Designing a minibinder against the Glc operon protein GlcG

The target is the bacterial Glc operon protein GlcG.

Target sequence: MDYTRTVHDLTLIAAQTLIDYGLQLATERNVKISIAIADRAGALLAFLRMDDAPMVTIDVAIGKAHSAALLNAPSKQFEDFINTGITSMVTTPNILPLQGGVPVIHKDHVVGAVGISGASGYVDNEIATILADYVK

Starting binder: GPDYEVEITAPDGSTAVADVTLDPETLIPKVEVDLDAPPLDLDDADADPEPLQGPDGYTLRVRRRPGAREVSRSFRRVLARKAMKEYEELLQ

All structures and binding outcomes described here are computational predictions, and none has been measured.

1. Here's the takeaway for K82Y: predicted binding deteriorates sharply. Lys82, on the binder's second helix, only grazes the target's Tyr134, yet with tyrosine in its place the binder has no reliably modelled position on the target. So light a contact does not explain so large a loss. The starting design remains the running best.

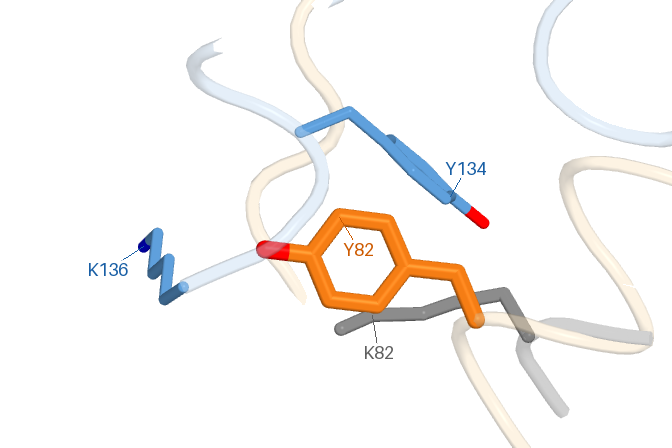
K82Y beside the target's Tyr134 and Lys136, with the old side chain gray, the new one orange and target residues blue. In every panel, a dashed line is a polar contact in that particular model; only those that persist from model to model count as bonds in the text.

2. Under I28V, the binder's predicted affinity moves upward. Residue 28, on its third strand, makes a backbone hydrogen bond to the target's Tyr21 both before and after the swap. Valine is slightly smaller than isoleucine and shares its preference for strands, but the unchanged contact does not explain the gain. This variant becomes the running best.

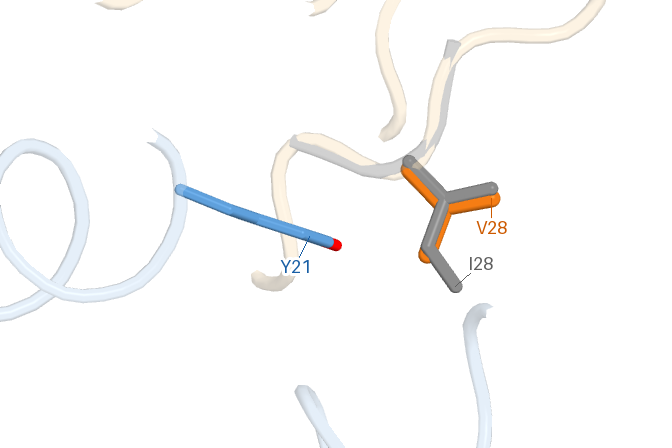
I28V with the target's Tyr21.

3. After L27F, the binder is predicted to bind more loosely. Leu27, on the same strand, rests against the target's Gln24, Leu25 and Glu28. Phenylalanine keeps Gln24 and Glu28 but loses Leu25, the hydrophobic member of the group. A flat, rigid ring may fit this helical surface less well than leucine's branched tip, and Leu27 stays.

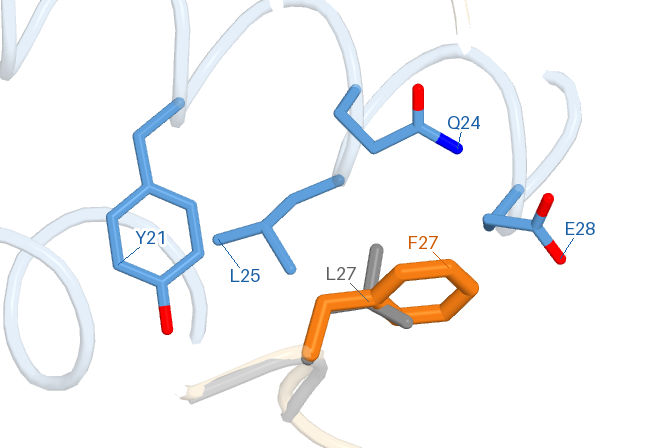
L27F near the target's Tyr21, Gln24, Leu25 and Glu28.

4. For R77T, the takeaway is that modelled binding deteriorates. Arg77 extends from the binder's second helix to form a salt bridge with the target's Asp20. Threonine is short and uncharged, and makes no lasting contact with the target. Losing that charge pair is the probable cost, so the running best keeps its arginine.

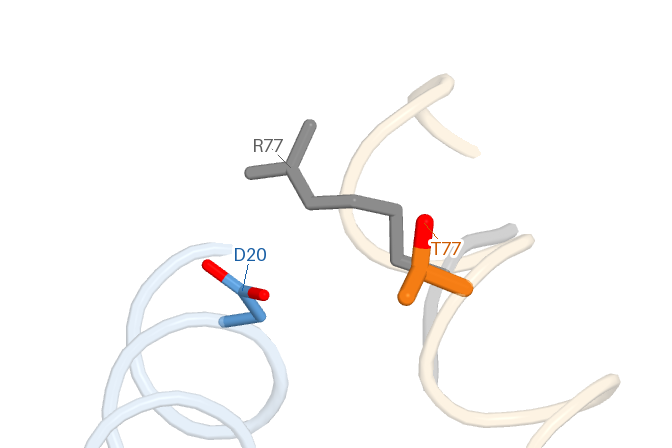
R77T with the target's Asp20.

5. Under S72D, computed affinity drops steeply. Ser72, in the loop before the binder's second helix, hydrogen bonds to the target's Gln24 through both backbone and side chain. The aspartate variant docks differently, with Asp72 instead touching and hydrogen bonding to the target's Tyr21. A negative charge may be unwelcome near the target's acidic Asp20 and Glu28. Ser72 is retained.

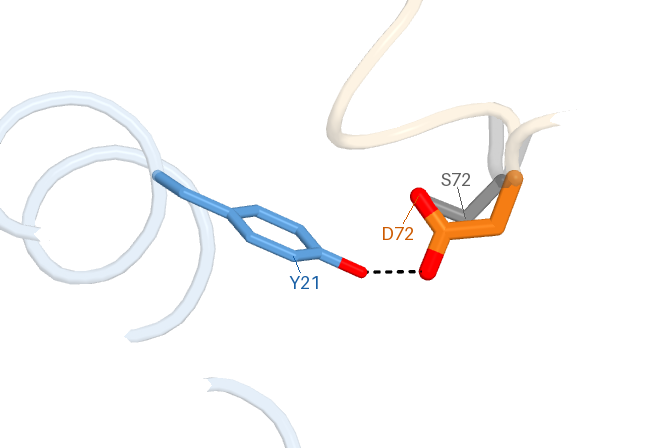
S72D near the target's Tyr21, with the old binder laid onto the new pose.

6. After T26D, the binder is expected to bind far more loosely. Thr26, in the loop leading into its third strand, makes a backbone hydrogen bond to the target's Tyr21 and lies against the target's Ile130. Aspartate holds neither contact, and the binder shifts. Its Glu25 and Val28 lose backbone hydrogen bonds to the target's Arg29 and Tyr21, respectively, and its Leu27 leaves the target's Leu25. Threonine seems to position this whole stretch, so it stays.

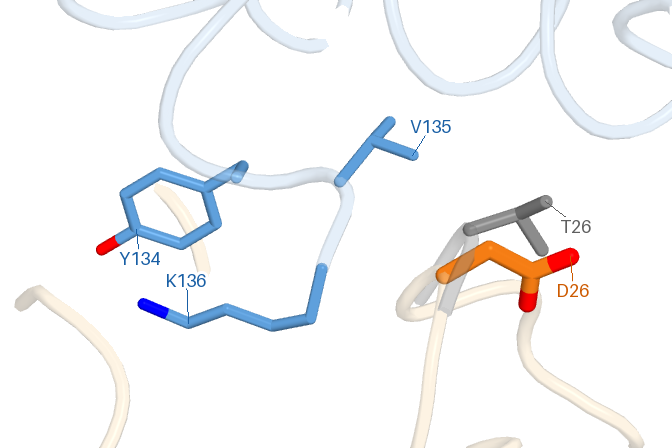
T26D near the target's Tyr134, Val135 and Lys136, with the old binder laid onto the new pose.

7. Taking T26V and R69K together, predicted binding deteriorates badly. Val26 has no persistent target contact, and Lys69, in a binder loop, fails to keep arginine's salt bridge to the target's Glu28. The binder shifts and loses the same neighboring contacts as with T26D. Valine has threonine's shape without its hydroxyl, which hints that the hydroxyl matters, although the two swaps' effects cannot be separated. Neither is kept.

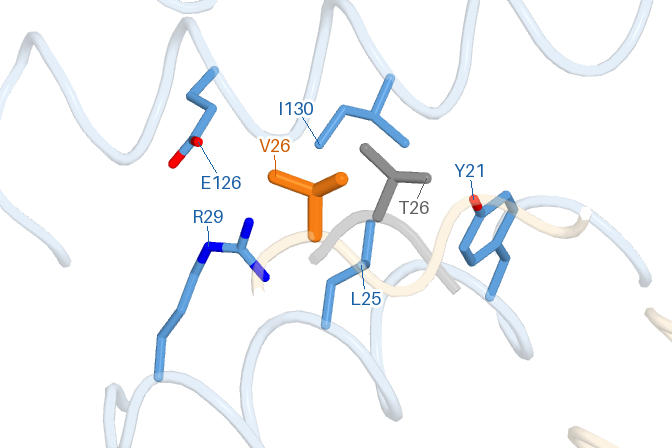
T26V with the target's Tyr21, Leu25, Arg29, Glu126 and Ile130.

8. Under L27N and R69M, expected affinity falls a long way. No dependable docked arrangement emerges, so there are no new contacts to inspect. Asparagine puts a polar amide where the binder's leucine met the target's Leu25, while methionine removes the charge that paired with the target's Glu28. Either could be responsible, and the running best is unchanged.

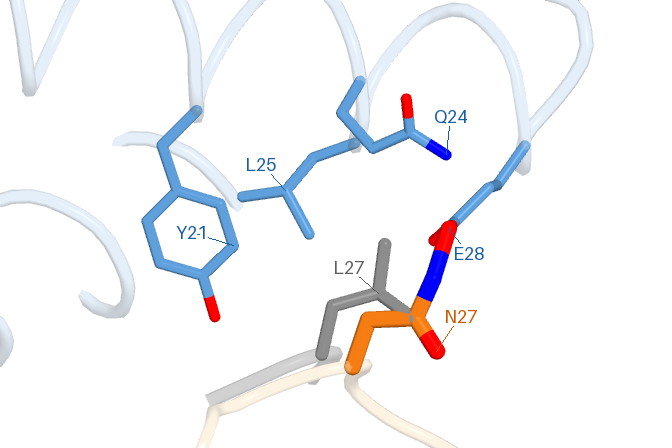
L27N near the target's Tyr21, Gln24, Leu25 and Glu28.

9. After V28Y and V71Y, the binder is predicted to bind more tightly. Its Tyr28 keeps the backbone hydrogen bond to the target's Tyr21 and adds packing against the target's Tyr134. Tyr71, in a binder loop, leans on the target's Gln24 as valine did. The binder's Val78 and Lys82 now also press against Tyr134, with Val78 adding a backbone hydrogen bond. These gains appear to outweigh the loss of the binder's Leu27 packing and Ser72 backbone bond to Gln24, and of its Arg81 salt bridge to the target's Asp20. Neither swap can take sole credit, and both enter the running best.

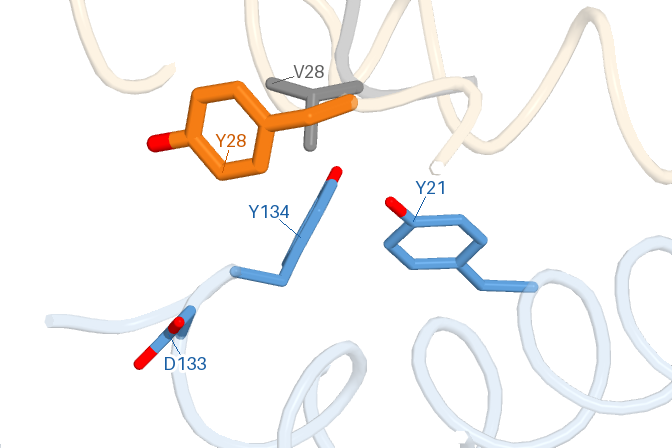
V28Y with the target's Tyr21, Asp133 and Tyr134.

10. The takeaway for Y71Q with K82R is that modelled binding deteriorates greatly. The binder's Gln71 trades packing on the target's Gln24 for a hydrogen bond to it. Arg82 still touches the target's Tyr134 and bonds to its backbone, but the binder's own backbone bonds to Tyr134, from positions 78 and 82, disappear. The binder's Leu27 regains Gln24. A looser hold on Tyr134 or the missing ring at 71 could explain the decline, and both swaps are dropped.

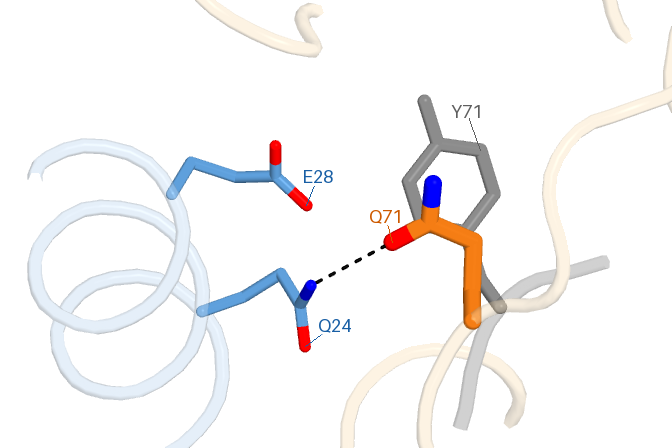
Y71Q with the target's Gln24 and Glu28.

11. Under S74D and R81K, predicted affinity moves far downward, and the binder's placement becomes uncertain. Both positions lie on its second helix. Ser74 sits against the target's Asp20, so aspartate there would bring like charges together. Arg81 lies along the target's Ile13 and Thr17 and hydrogen bonds to Thr17, which lysine may not reproduce without the broad guanidinium group. Both causes are plausible, and neither swap is kept.

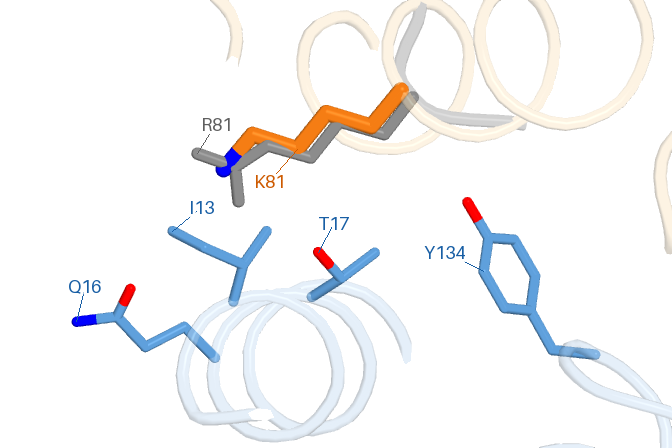
R81K near the target's Ile13, Gln16, Thr17 and Tyr134, with the variant laid onto the earlier design's pose.

12. After V78I and R81P, the binder is expected to bind much more weakly. Its Val78 nestles among the target's Thr17, Asp20, Tyr21 and Tyr134, and isoleucine keeps all but Asp20. Pro81 touches Tyr134 but gives up arginine's contacts with the target's Ile13 and Thr17. The binder's Ser74 also leaves Asp20, and its Leu27 exchanges the target's Glu28 for Gln24. Proline lacks the amide hydrogen a helix needs and may distort this one, though isoleucine's extra bulk could contribute. The running best stands.

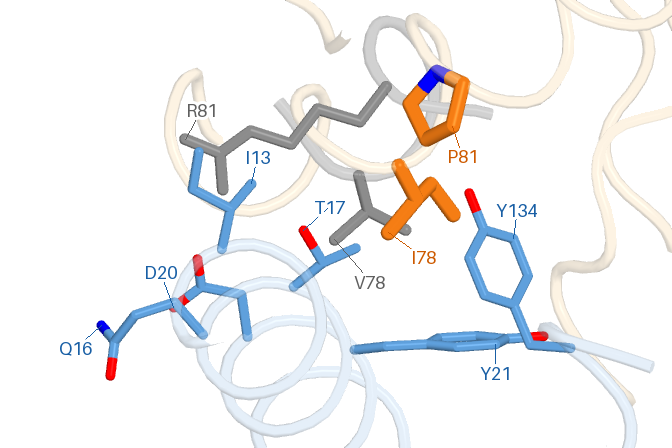
V78I and R81P with the target's Ile13, Gln16, Thr17, Asp20, Tyr21 and Tyr134.

13. Here's the takeaway for Y28R: computed binding holds about steady. The binder's Arg28 preserves the backbone hydrogen bond to the target's Tyr21 and replaces packing on the target's Tyr134 with a salt bridge to neighboring Asp133. The trade seems roughly even, suggesting that an aromatic ring is not essential here. With no clear gain, Tyr28 stays.

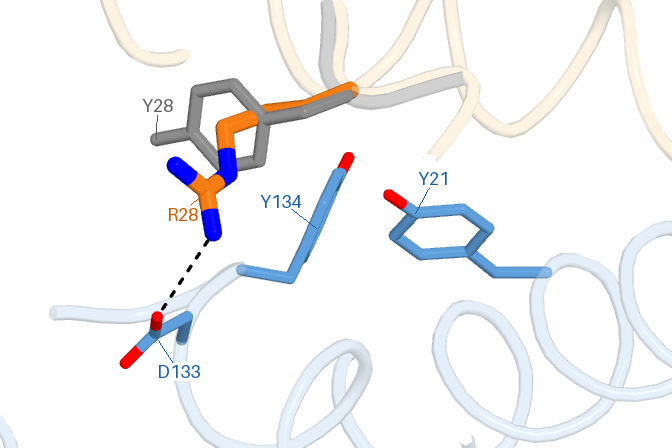
Y28R with the target's Tyr21, Asp133 and Tyr134.

14. Under V78Y and E89D, expected affinity plunges, and no convincing complex is modelled. Tyrosine is probably too large for the space that the binder's Val78 fills beside the target's Tyr21 and Tyr134. Farther along the same binder helix, Glu89 forms a salt bridge with the target's Lys107, which the shorter aspartate may struggle to reach. The blame cannot be divided, and both swaps are set aside.

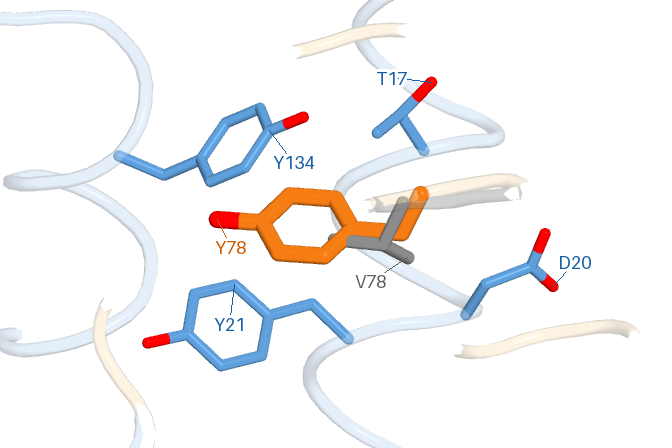
V78Y near the target's Thr17, Asp20, Tyr21 and Tyr134, with the variant laid onto the earlier design's pose.

15. After R77L and K85P, the binder is predicted to bind far more loosely, and it has no trustworthy docked position. Leucine at 77, like threonine earlier, cannot form the salt bridge to the target's Asp20. The binder's Lys85 lies near the target's Lys107, so removing its charge might relieve repulsion, but proline risks kinking the second helix. Both swaps may do harm, and neither is carried forward.

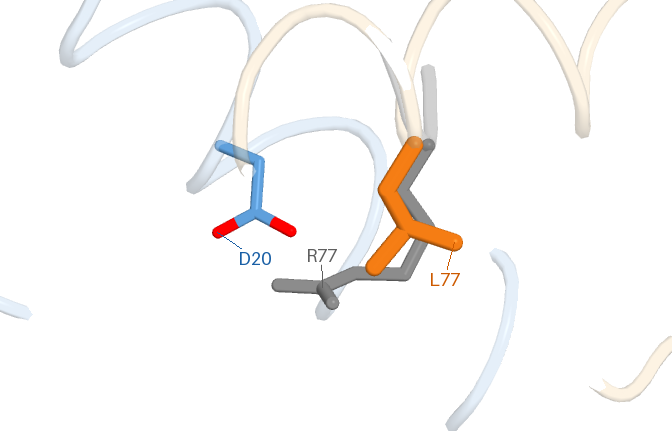
R77L near the target's Asp20, with the variant laid onto the earlier design's pose.

16. For L42P with R76L, the takeaway is that predicted binding improves. Position 42 is in the binder's first helix and position 76 in its second, and neither makes sustained contact with the target before or after. The contacts therefore do not explain the gain, which might come indirectly from the binder's own shape. This variant becomes the running best, carrying both swaps.

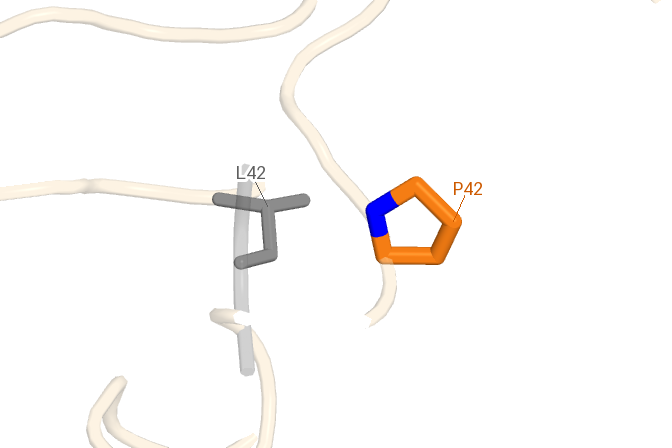
L42P, with the old binder laid onto the new pose and no target residue close enough to be drawn.

17. Under P29Y and V78P, modelled affinity declines steeply, leaving the binder's position unresolved. Its Pro29, on the third strand, and Val78 both touch the target's Tyr134. Tyrosine at 29 could crowd that ring, while proline at 78 could bend the helix and spoil its fit. Every replacement of Val78 has fared badly, but always alongside another swap, so its role remains an inference. Both original residues stay.

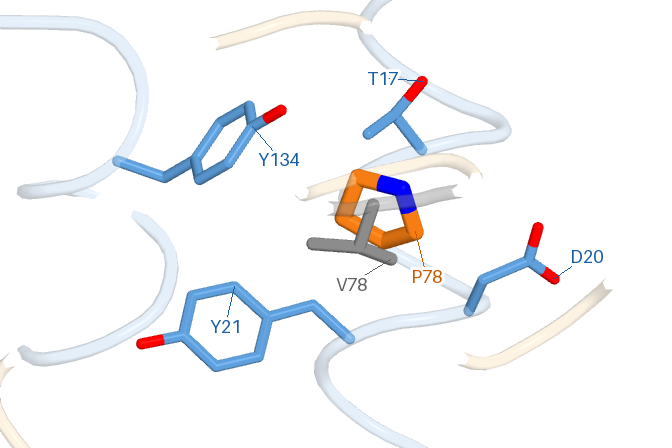
V78P near the target's Thr17, Asp20, Tyr21 and Tyr134, with the variant laid onto the earlier design's pose.

18. After T26E and E89G, the binder is expected to bind much less tightly, with no credible docking. Glutamate brings a long, charged side chain to where the binder's Thr26 meets the target's hydrophobic Ile130, echoing T26D. Glycine at 89 cannot form the salt bridge to the target's Lys107 and may loosen the helix. The two effects are not separated, and neither swap is kept.

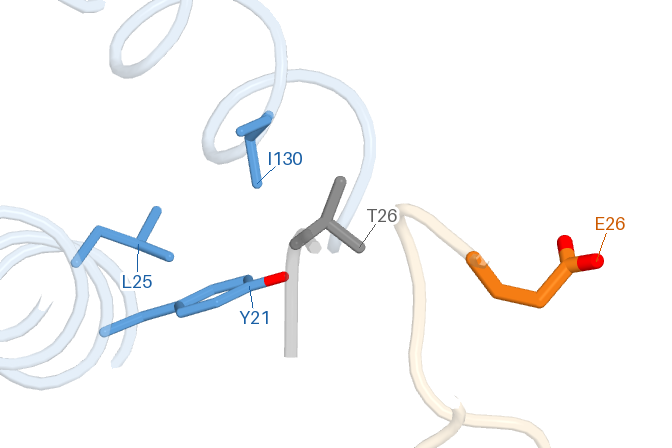
T26E near the target's Tyr21, Leu25 and Ile130, with the variant laid onto the earlier design's pose.

The overall best is variant 16, which carries I28Y (by way of valine), L42P, V71Y and R76L. It is predicted to bind far better than the starting design, and its interface is modelled with confidence.

Final binder: GPDYEVEITAPDGSTAVADVTLDPETLYPKVEVDLDAPPLDPDDADADPEPLQGPDGYTLRVRRRPGAREYSRSFLRVLARKAMKEYEELLQ

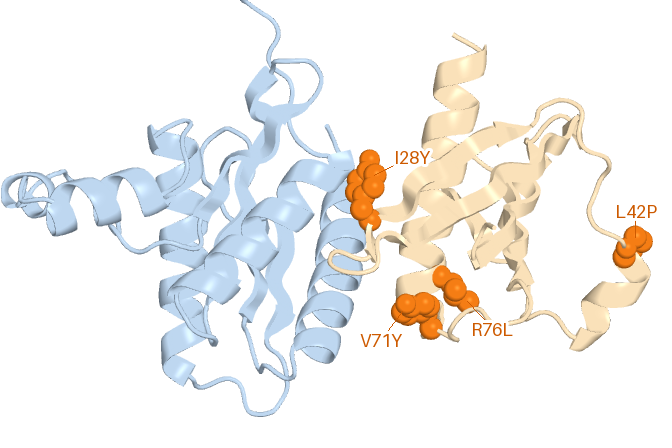
The whole final complex, with the target pale blue, the binder pale orange and side chains that differ from the start as orange spheres.

The predictions favor a binder that covers the target's helical face from Thr17 to Arg29 and also holds Tyr134. Along the binder's third strand and the loop before it, they favor backbone hydrogen bonds from Glu25 to the target's Arg29 and from positions 26 and 28 to the target's Tyr21. Threonine suits position 26, against the target's Ile130, and leucine suits 27. Position 28 is more permissive, accepting tyrosine or arginine, and Tyr28's packing on Tyr134 does not persist in the final model. Around the target's Gln24, the favored binder has Tyr71, Ser72 and the untested Phe75.

On the binder's second helix, the predictions favor a compact Val78 between the target's Tyr21 and Tyr134, with Lys82 and the strand's Pro29 also against Tyr134. A small, neutral Ser74 sits by the target's Asp20, and Arg81 bonds to the target's Thr17. Complementary charges complete the interface: the binder's Arg77, Arg69 and Glu89 pair with the target's Asp20, Glu28 and Lys107, respectively. Of these pairs, only the first was tested by a lone swap.

Single swaps argue against aspartate at binder positions 26 and 72, phenylalanine at 27, tyrosine at 82 and removing the charge at 77. Paired swaps suggest, less firmly, avoiding an acid at 74, extra bulk at 78 and proline in the second helix.